Designing a minibinder against a DUF3465 domain-containing protein

The target was a DUF3465 domain-containing protein from Pseudomonadota.

Target sequence: MMSSRFPALMLAGLTGLAASCLSSPAQARWGWKQEAPAASSMPATCNNQDFLNKQQDYENGGAKGDTPVHICGTVRAVSAKARHTRSGWHGYFYVTVAPNISIRIVTNLDEMHTPSWPWVNKGDQVEVVGRYYYDSYRKQGIDWTHRGTGKSWPIPGSVTVNGTKYD

Starting binder sequence: QEEEEEEELLRKILRSLLEDIEEFIELVRSNEDTKTLRKKIRRLLQRAEELLLLLGSNSSIDEELELMLDAHEKRLEALIKRKEEEQ

The two are predicted to dock like this:
Amino acid sequence: MMSSRFPALMLAGLTGLAASCLSSPAQARWGWKQEAPAASSMPATCNNQDFLNKQQDYENGGAKGDTPVHICGTVRAVSAKARHTRSGWHGYFYVTVAPNISIRIVTNLDEMHTPSWPWVNKGDQVEVVGRYYYDSYRKQGIDWTHRGTGKSWPIPGSVTVNGTKYD
Amino acid sequence: QEEEEEEELLRKILRSLLEDIEEFIELVRSNEDTKTLRKKIRRLLQRAEELLLLLGSNSSIDEELELMLDAHEKRLEALIKRKEEEQ
């Protein structure tokens, strides 16, 4: 119902995001609700079937949170322009992972060492390690495709294009 | 100029795809099992979202297409959930 990504949006009809939401003390932080995924749940080599099984579970409402994936396939489409978002510049492309099944790849260009966008092209062979997220049929994809990690996601990702790794 | 021509072609394809989705919504009442329907819905909606992303435009026309796609997604999800409950 209310988006968990927009707490202020959840309350937009009631209250705005007030300064009274001052940061909690460290011992009172609630970030532990979503445990970091176990590294063992990510395939060490490309495994598209693992991704497809995960996607089906999320689409059927059987899974929550984000999960690590390791896919490979052919680039089906590439956005011509990078997009600026709150978290930085992003490049987007789609990878075919099975007949008639593709998935969006989200690259945070500010977190990666890459040439100017785009650095992938339709028809390229790619391997992607990242974080699978699912909000809806339309709003799903694989992000965190860069080497850096954080407290919320401790698994480095990457995009390999025709044998050249970018992270 | 070539970029504008490519964008217009993508818009035409997206509009055609939205019409196909509307037609598919009318056919959801078929006797296909819900797993098959969910796969078809995913393919249609993901293709449409891919086209929207490739457009990358801020025009009011692209916003209209986004709203139409969002409405279609919500209708399809509600219909498939209802069908699952009947099974």

All structures and effects on binding were computed, not measured.

The first design made the change L55S in the loop after the binder's second helix. Predicted binding was stronger, so it became the current lead. Neither leucine nor serine made lasting contact with the target. The binder shifted and its E3 lost a salt bridge to target K81, so the contacts did not explain the gain.

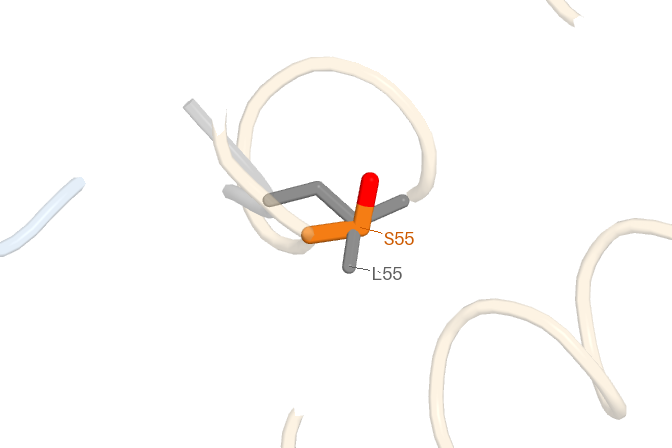
L55S, with the old side chain gray and the new one orange; target residues, blue in close-ups, are too distant to appear here. Dashes in these pictures mark polar contacts in a single prediction; a bond that most other predictions lack is treated as absent in the text.

The next design paired E49D and L53I in helix 2. The predicted effect was positive, and both changes were kept. The shorter aspartate retained salt bridges to target R104 and R138 but lost K139. Leucine had touched target S79, R83, Y92 and Y94, whereas isoleucine met only Y92. The binder also moved, pairing its E7 with target K81 and bringing its Q46 against target Y137. This repositioning may have helped, but neither change could be credited alone.

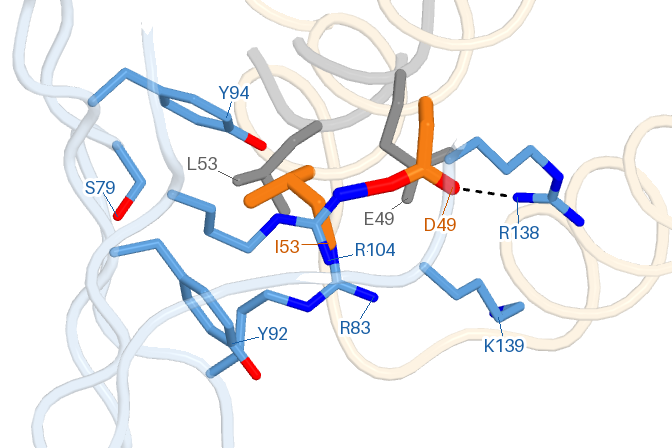
E49D and L53I with target S79, R83, Y92, Y94, R104, R138 and K139.

R43Y, also in helix 2, weakened predicted binding, so arginine stayed. It had grazed target N100 and Y137, while tyrosine brushed only Y137. Binder Q46 also lost contact with target Y137, suggesting an indirect cost.

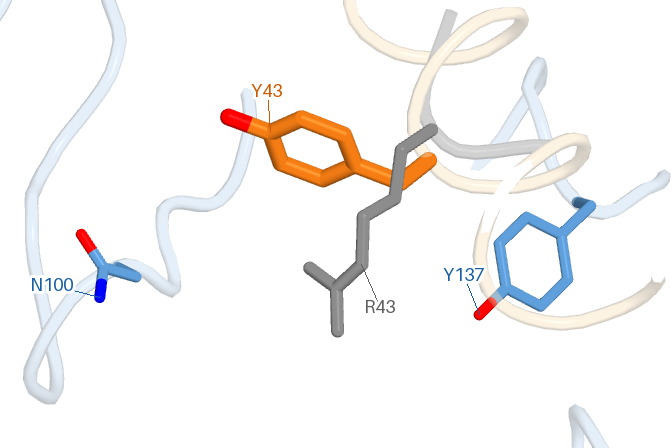
R43Y with target N100 and Y137.

With Q46T, a turn further along, the predicted effect was negative and the current lead stood. Glutamine had hydrogen-bonded to the backbone of target Y137 and rested against Y137 and R138. Threonine lay against target Y94 instead, and the shifted binder lost salt bridges to target K81 and R104. Threonine was probably too short to replace glutamine's polar contact.

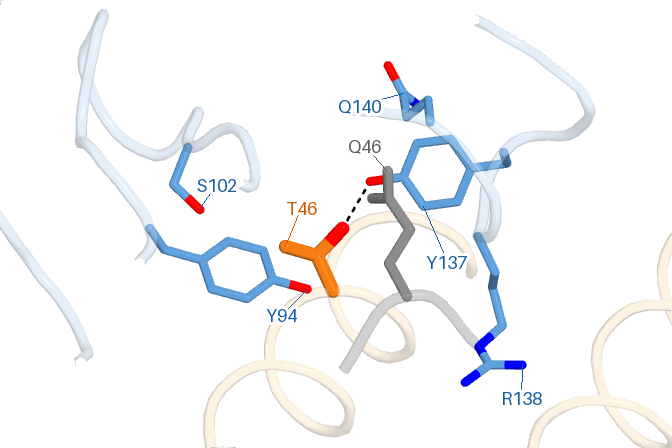
Q46T with target Y94, S102, Y137, R138 and Q140.

Another design combined L54T in helix 2, G56R in the following loop, and D62E and E77A in helix 3. Predicted binding was stronger, and all four entered the current lead. Binder L54 had rested on target A77, V78 and S79, whereas threonine only skimmed that stretch. Binder position 56 traded a faint contact with target R83 for one with A80, and the salt bridge from position 62 to target R83 faded to a light touch.

The binder's new A77 settled against target Y137, where glutamate had made no lasting contact. As the binder moved, its R38 formed hydrogen bonds to target Y137 and the E59 backbone. A better fit around that tyrosine may have outweighed the losses, although the contributions of the changes could not be separated.

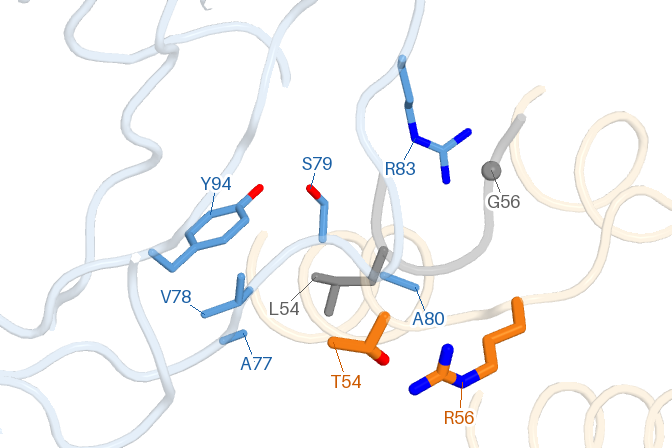
L54T and G56R with target A77, V78, S79, A80, R83 and Y94.

E50I, in helix 2, had a positive predicted effect and was carried forward. Glutamate had formed a salt bridge with target R76 and a hydrogen bond with S102. Isoleucine gave these up but stayed against target R76, A77 and Y94. Binder Q46 gained a hydrogen bond to target R76 and contacts with Y94 and S102, while binder I53 left target A77 and V78. Burying a charge means stripping away its water, so this partly nonpolar patch may suit isoleucine better despite the nearby arginine.

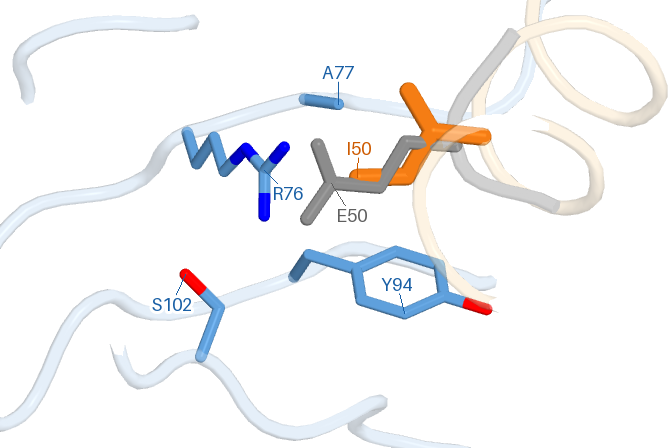
E50I with target R76, A77, Y94 and S102.

R47E reversed a charge on helix 2. Predicted binding was weaker, and the change was dropped. Arginine had no regular partner on the target, while glutamate formed a salt bridge to target R76. However, binder Q46 lost its hydrogen bond to that arginine and its packing against target S102. The new pair may have displaced a more useful arrangement.

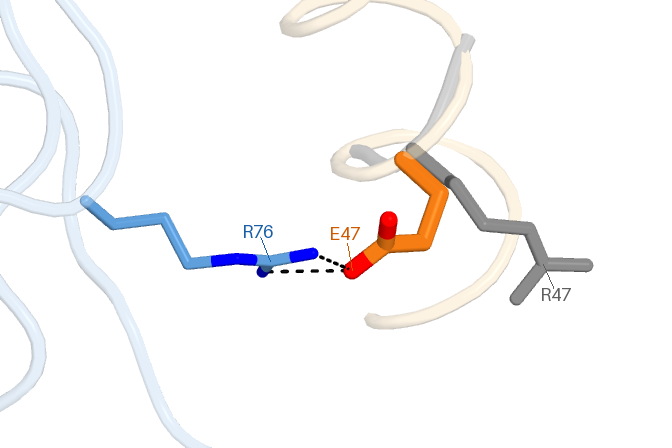
R47E with target R76.

The loop change S57D made predicted binding much weaker, leaving the current lead in place. Serine and aspartate both only grazed target K81, so the added charge earned no salt bridge. Binder R42 lost its packing against target E59, but that hardly explained so large an effect.

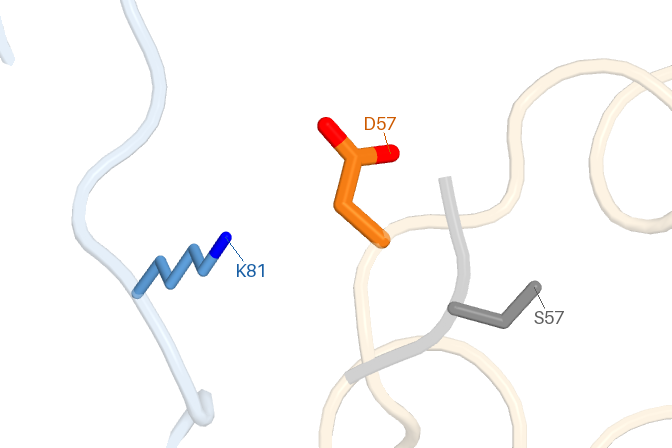
S57D with target K81.

For L52Y, late in helix 2, the predicted effect was strongly negative, and leucine was retained. It had lightly touched target R83 and R138. Tyrosine brought a backbone hydrogen bond to target R83, while binder Q46 lost its bond to target R76. These contacts explained little; the larger ring may have fitted poorly among the binder's own helices.

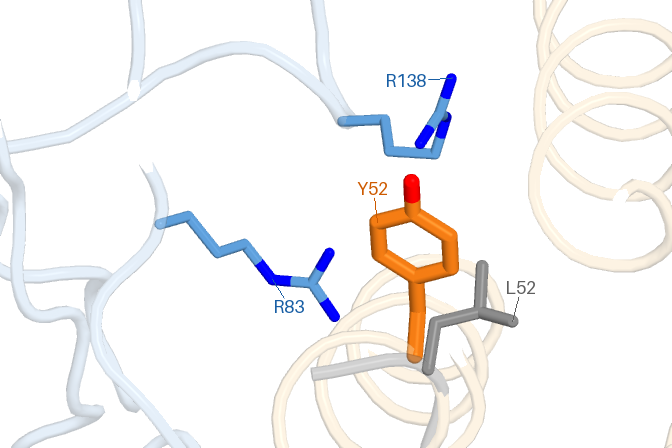
L52Y with target R83 and R138.

The next design joined K35V, R43Y and L45I in helix 2 with L69A in helix 3. Predicted binding was far weaker, and none was kept. In the current lead, binder K35 brushed target Q56, binder R43 lay against target N100, and both leucines leaned on target R138. The variant could not be placed reliably on the target. Lost packing around that arginine was a plausible cause, but R43Y had already been unfavorable alone in an earlier lead.

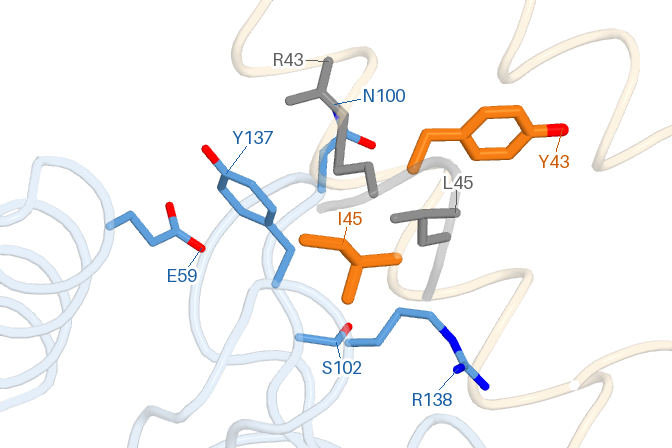
L45I and R43Y, overlaid on the earlier design's pose, with target E59, N100, S102, Y137 and R138.

Q1S, at the binder's N-terminus, left predicted binding essentially unchanged and was not adopted. Neither residue engaged the target, consistent with a position outside the interface.

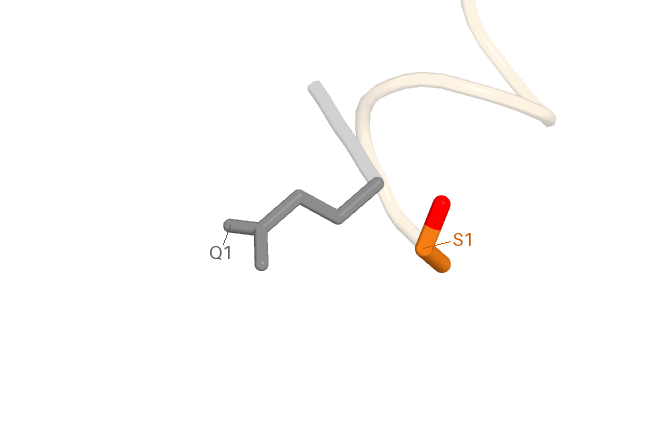
Q1S, with no target residue near enough to draw.

Q46L, in helix 2, gave weaker predicted binding and was set aside. Glutamine in the current lead hydrogen-bonded to target R76 and the S102 backbone. Leucine preserved the contact with target Y94, but its side chain could form neither bond. Together with Q46T, this suggested that the position needed both reach and a polar tip.

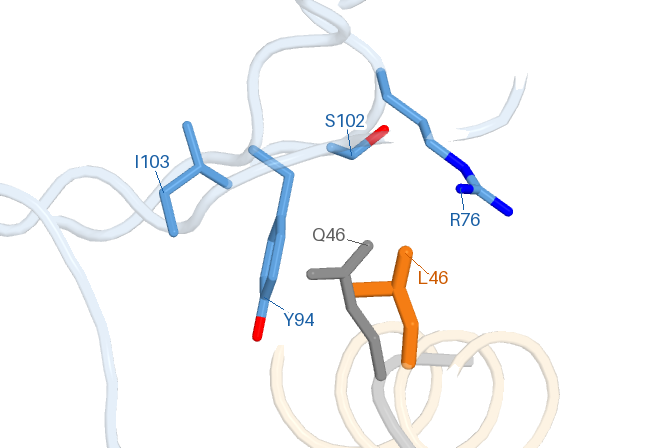
Q46L with target R76, Y94, S102 and I103.

When helix 2 carried L52S, predicted binding was much weaker, so the current lead remained. No dependable model of the complex emerged, and leucine's faint contacts with target R83 and R138 seemed too minor to account for this. Since both a larger and a smaller replacement fared badly, leucine may have supported the shape of the binder itself.

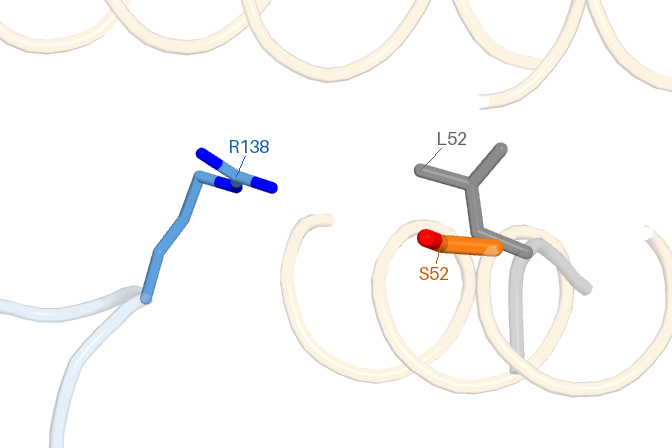
L52S, overlaid on the earlier design's pose, with target R138.

The predicted effect of D20F, in helix 1, was about neutral, and aspartate stayed. Neither side chain had a persistent target contact. The binder shifted and its A77 left target Y137 at no evident cost, suggesting that this contact was dispensable.

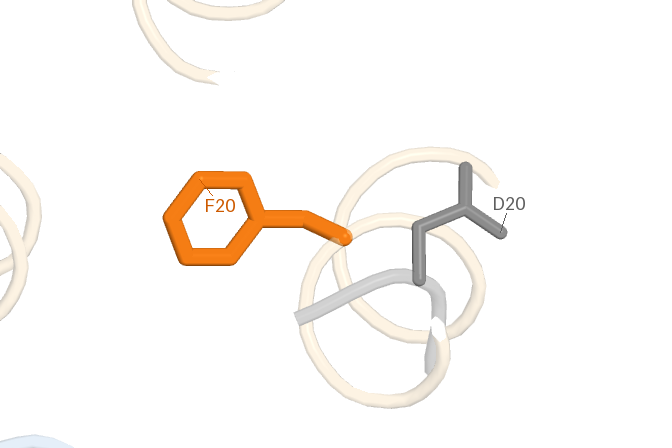
D20F, with the old binder overlaid on the new pose and no target residue near enough to draw.

E73P, in helix 3, had a strongly negative predicted effect and was discarded. Glutamate had hydrogen-bonded to target S136 and the backbone of Y137 and R138. The variant's placement was uncertain. Proline cannot make those bonds and also tends to break helices, so either problem could have contributed.

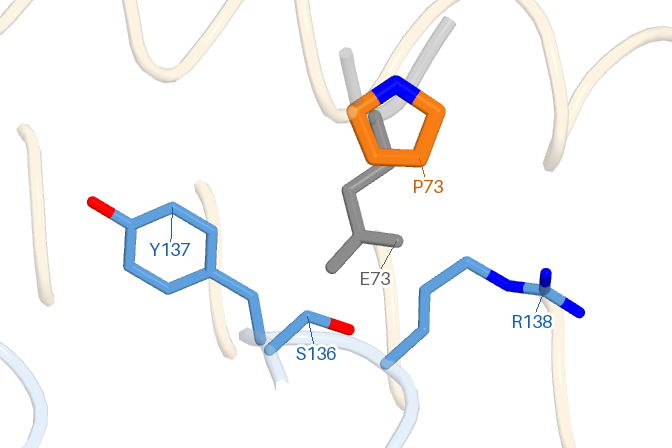
E73P, overlaid on the earlier design's pose, with target S136, Y137 and R138.

With R38T in helix 2, predicted binding was far weaker, and the current lead was retained. Arginine had lain against target Y137 and hydrogen-bonded to it and to the backbone of target E59. The variant had no reliable binding orientation, but threonine was presumably too short to span those partners.

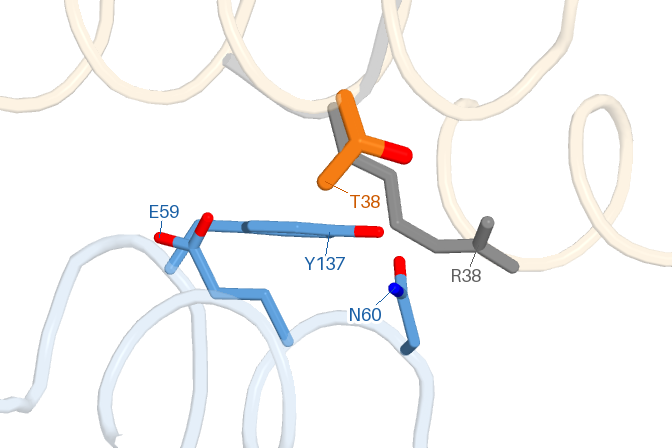
R38T, overlaid on the earlier design's pose, with target E59, N60 and Y137.

The best design overall carried E49D, E50I, L53I, L54T, L55S, G56R, D62E and E77A. Its interface was modelled with confidence, and its predicted binding was far stronger than that of the starting binder.

Final binder sequence: QEEEEEEELLRKILRSLLEDIEEFIELVRSNEDTKTLRKKIRRLLQRADILLITSRSNSSIEEELELMLDAHEKRLAALIKRKEEEQ

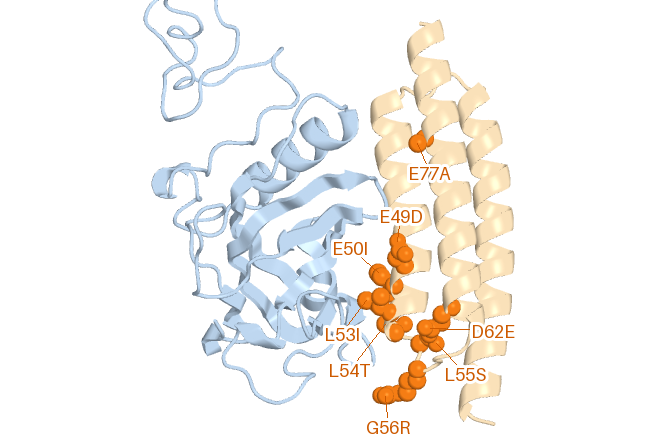
The final complex, with the target pale blue, the binder pale orange and side chains that differ from the start as orange spheres.

The predictions favored a binder whose second and third helices surrounded target Y137 and R138. At the tyrosine, this meant a long hydrogen-bond donor, binder R38, with nonpolar I41 alongside. At the arginine, it meant acidic binder residues D49, E66 and D70 for salt bridges, L45 and L69 for packing, and E73 to bond to the target backbone. On the neighboring surface around target R76, Y94 and S102, the predictions favored a long polar side chain at binder position 46 and aliphatic ones at 50 and 53. Binder R42 and E62 added salt bridges to target E59 and R83, respectively.

The predictions disfavored shortening binder R38, putting proline at 73, replacing L52 with tyrosine or serine, removing the amide of Q46, and placing tyrosine at 43. They also disfavored acids at binder positions 47 and 57, even though both lay near positive charges on the target.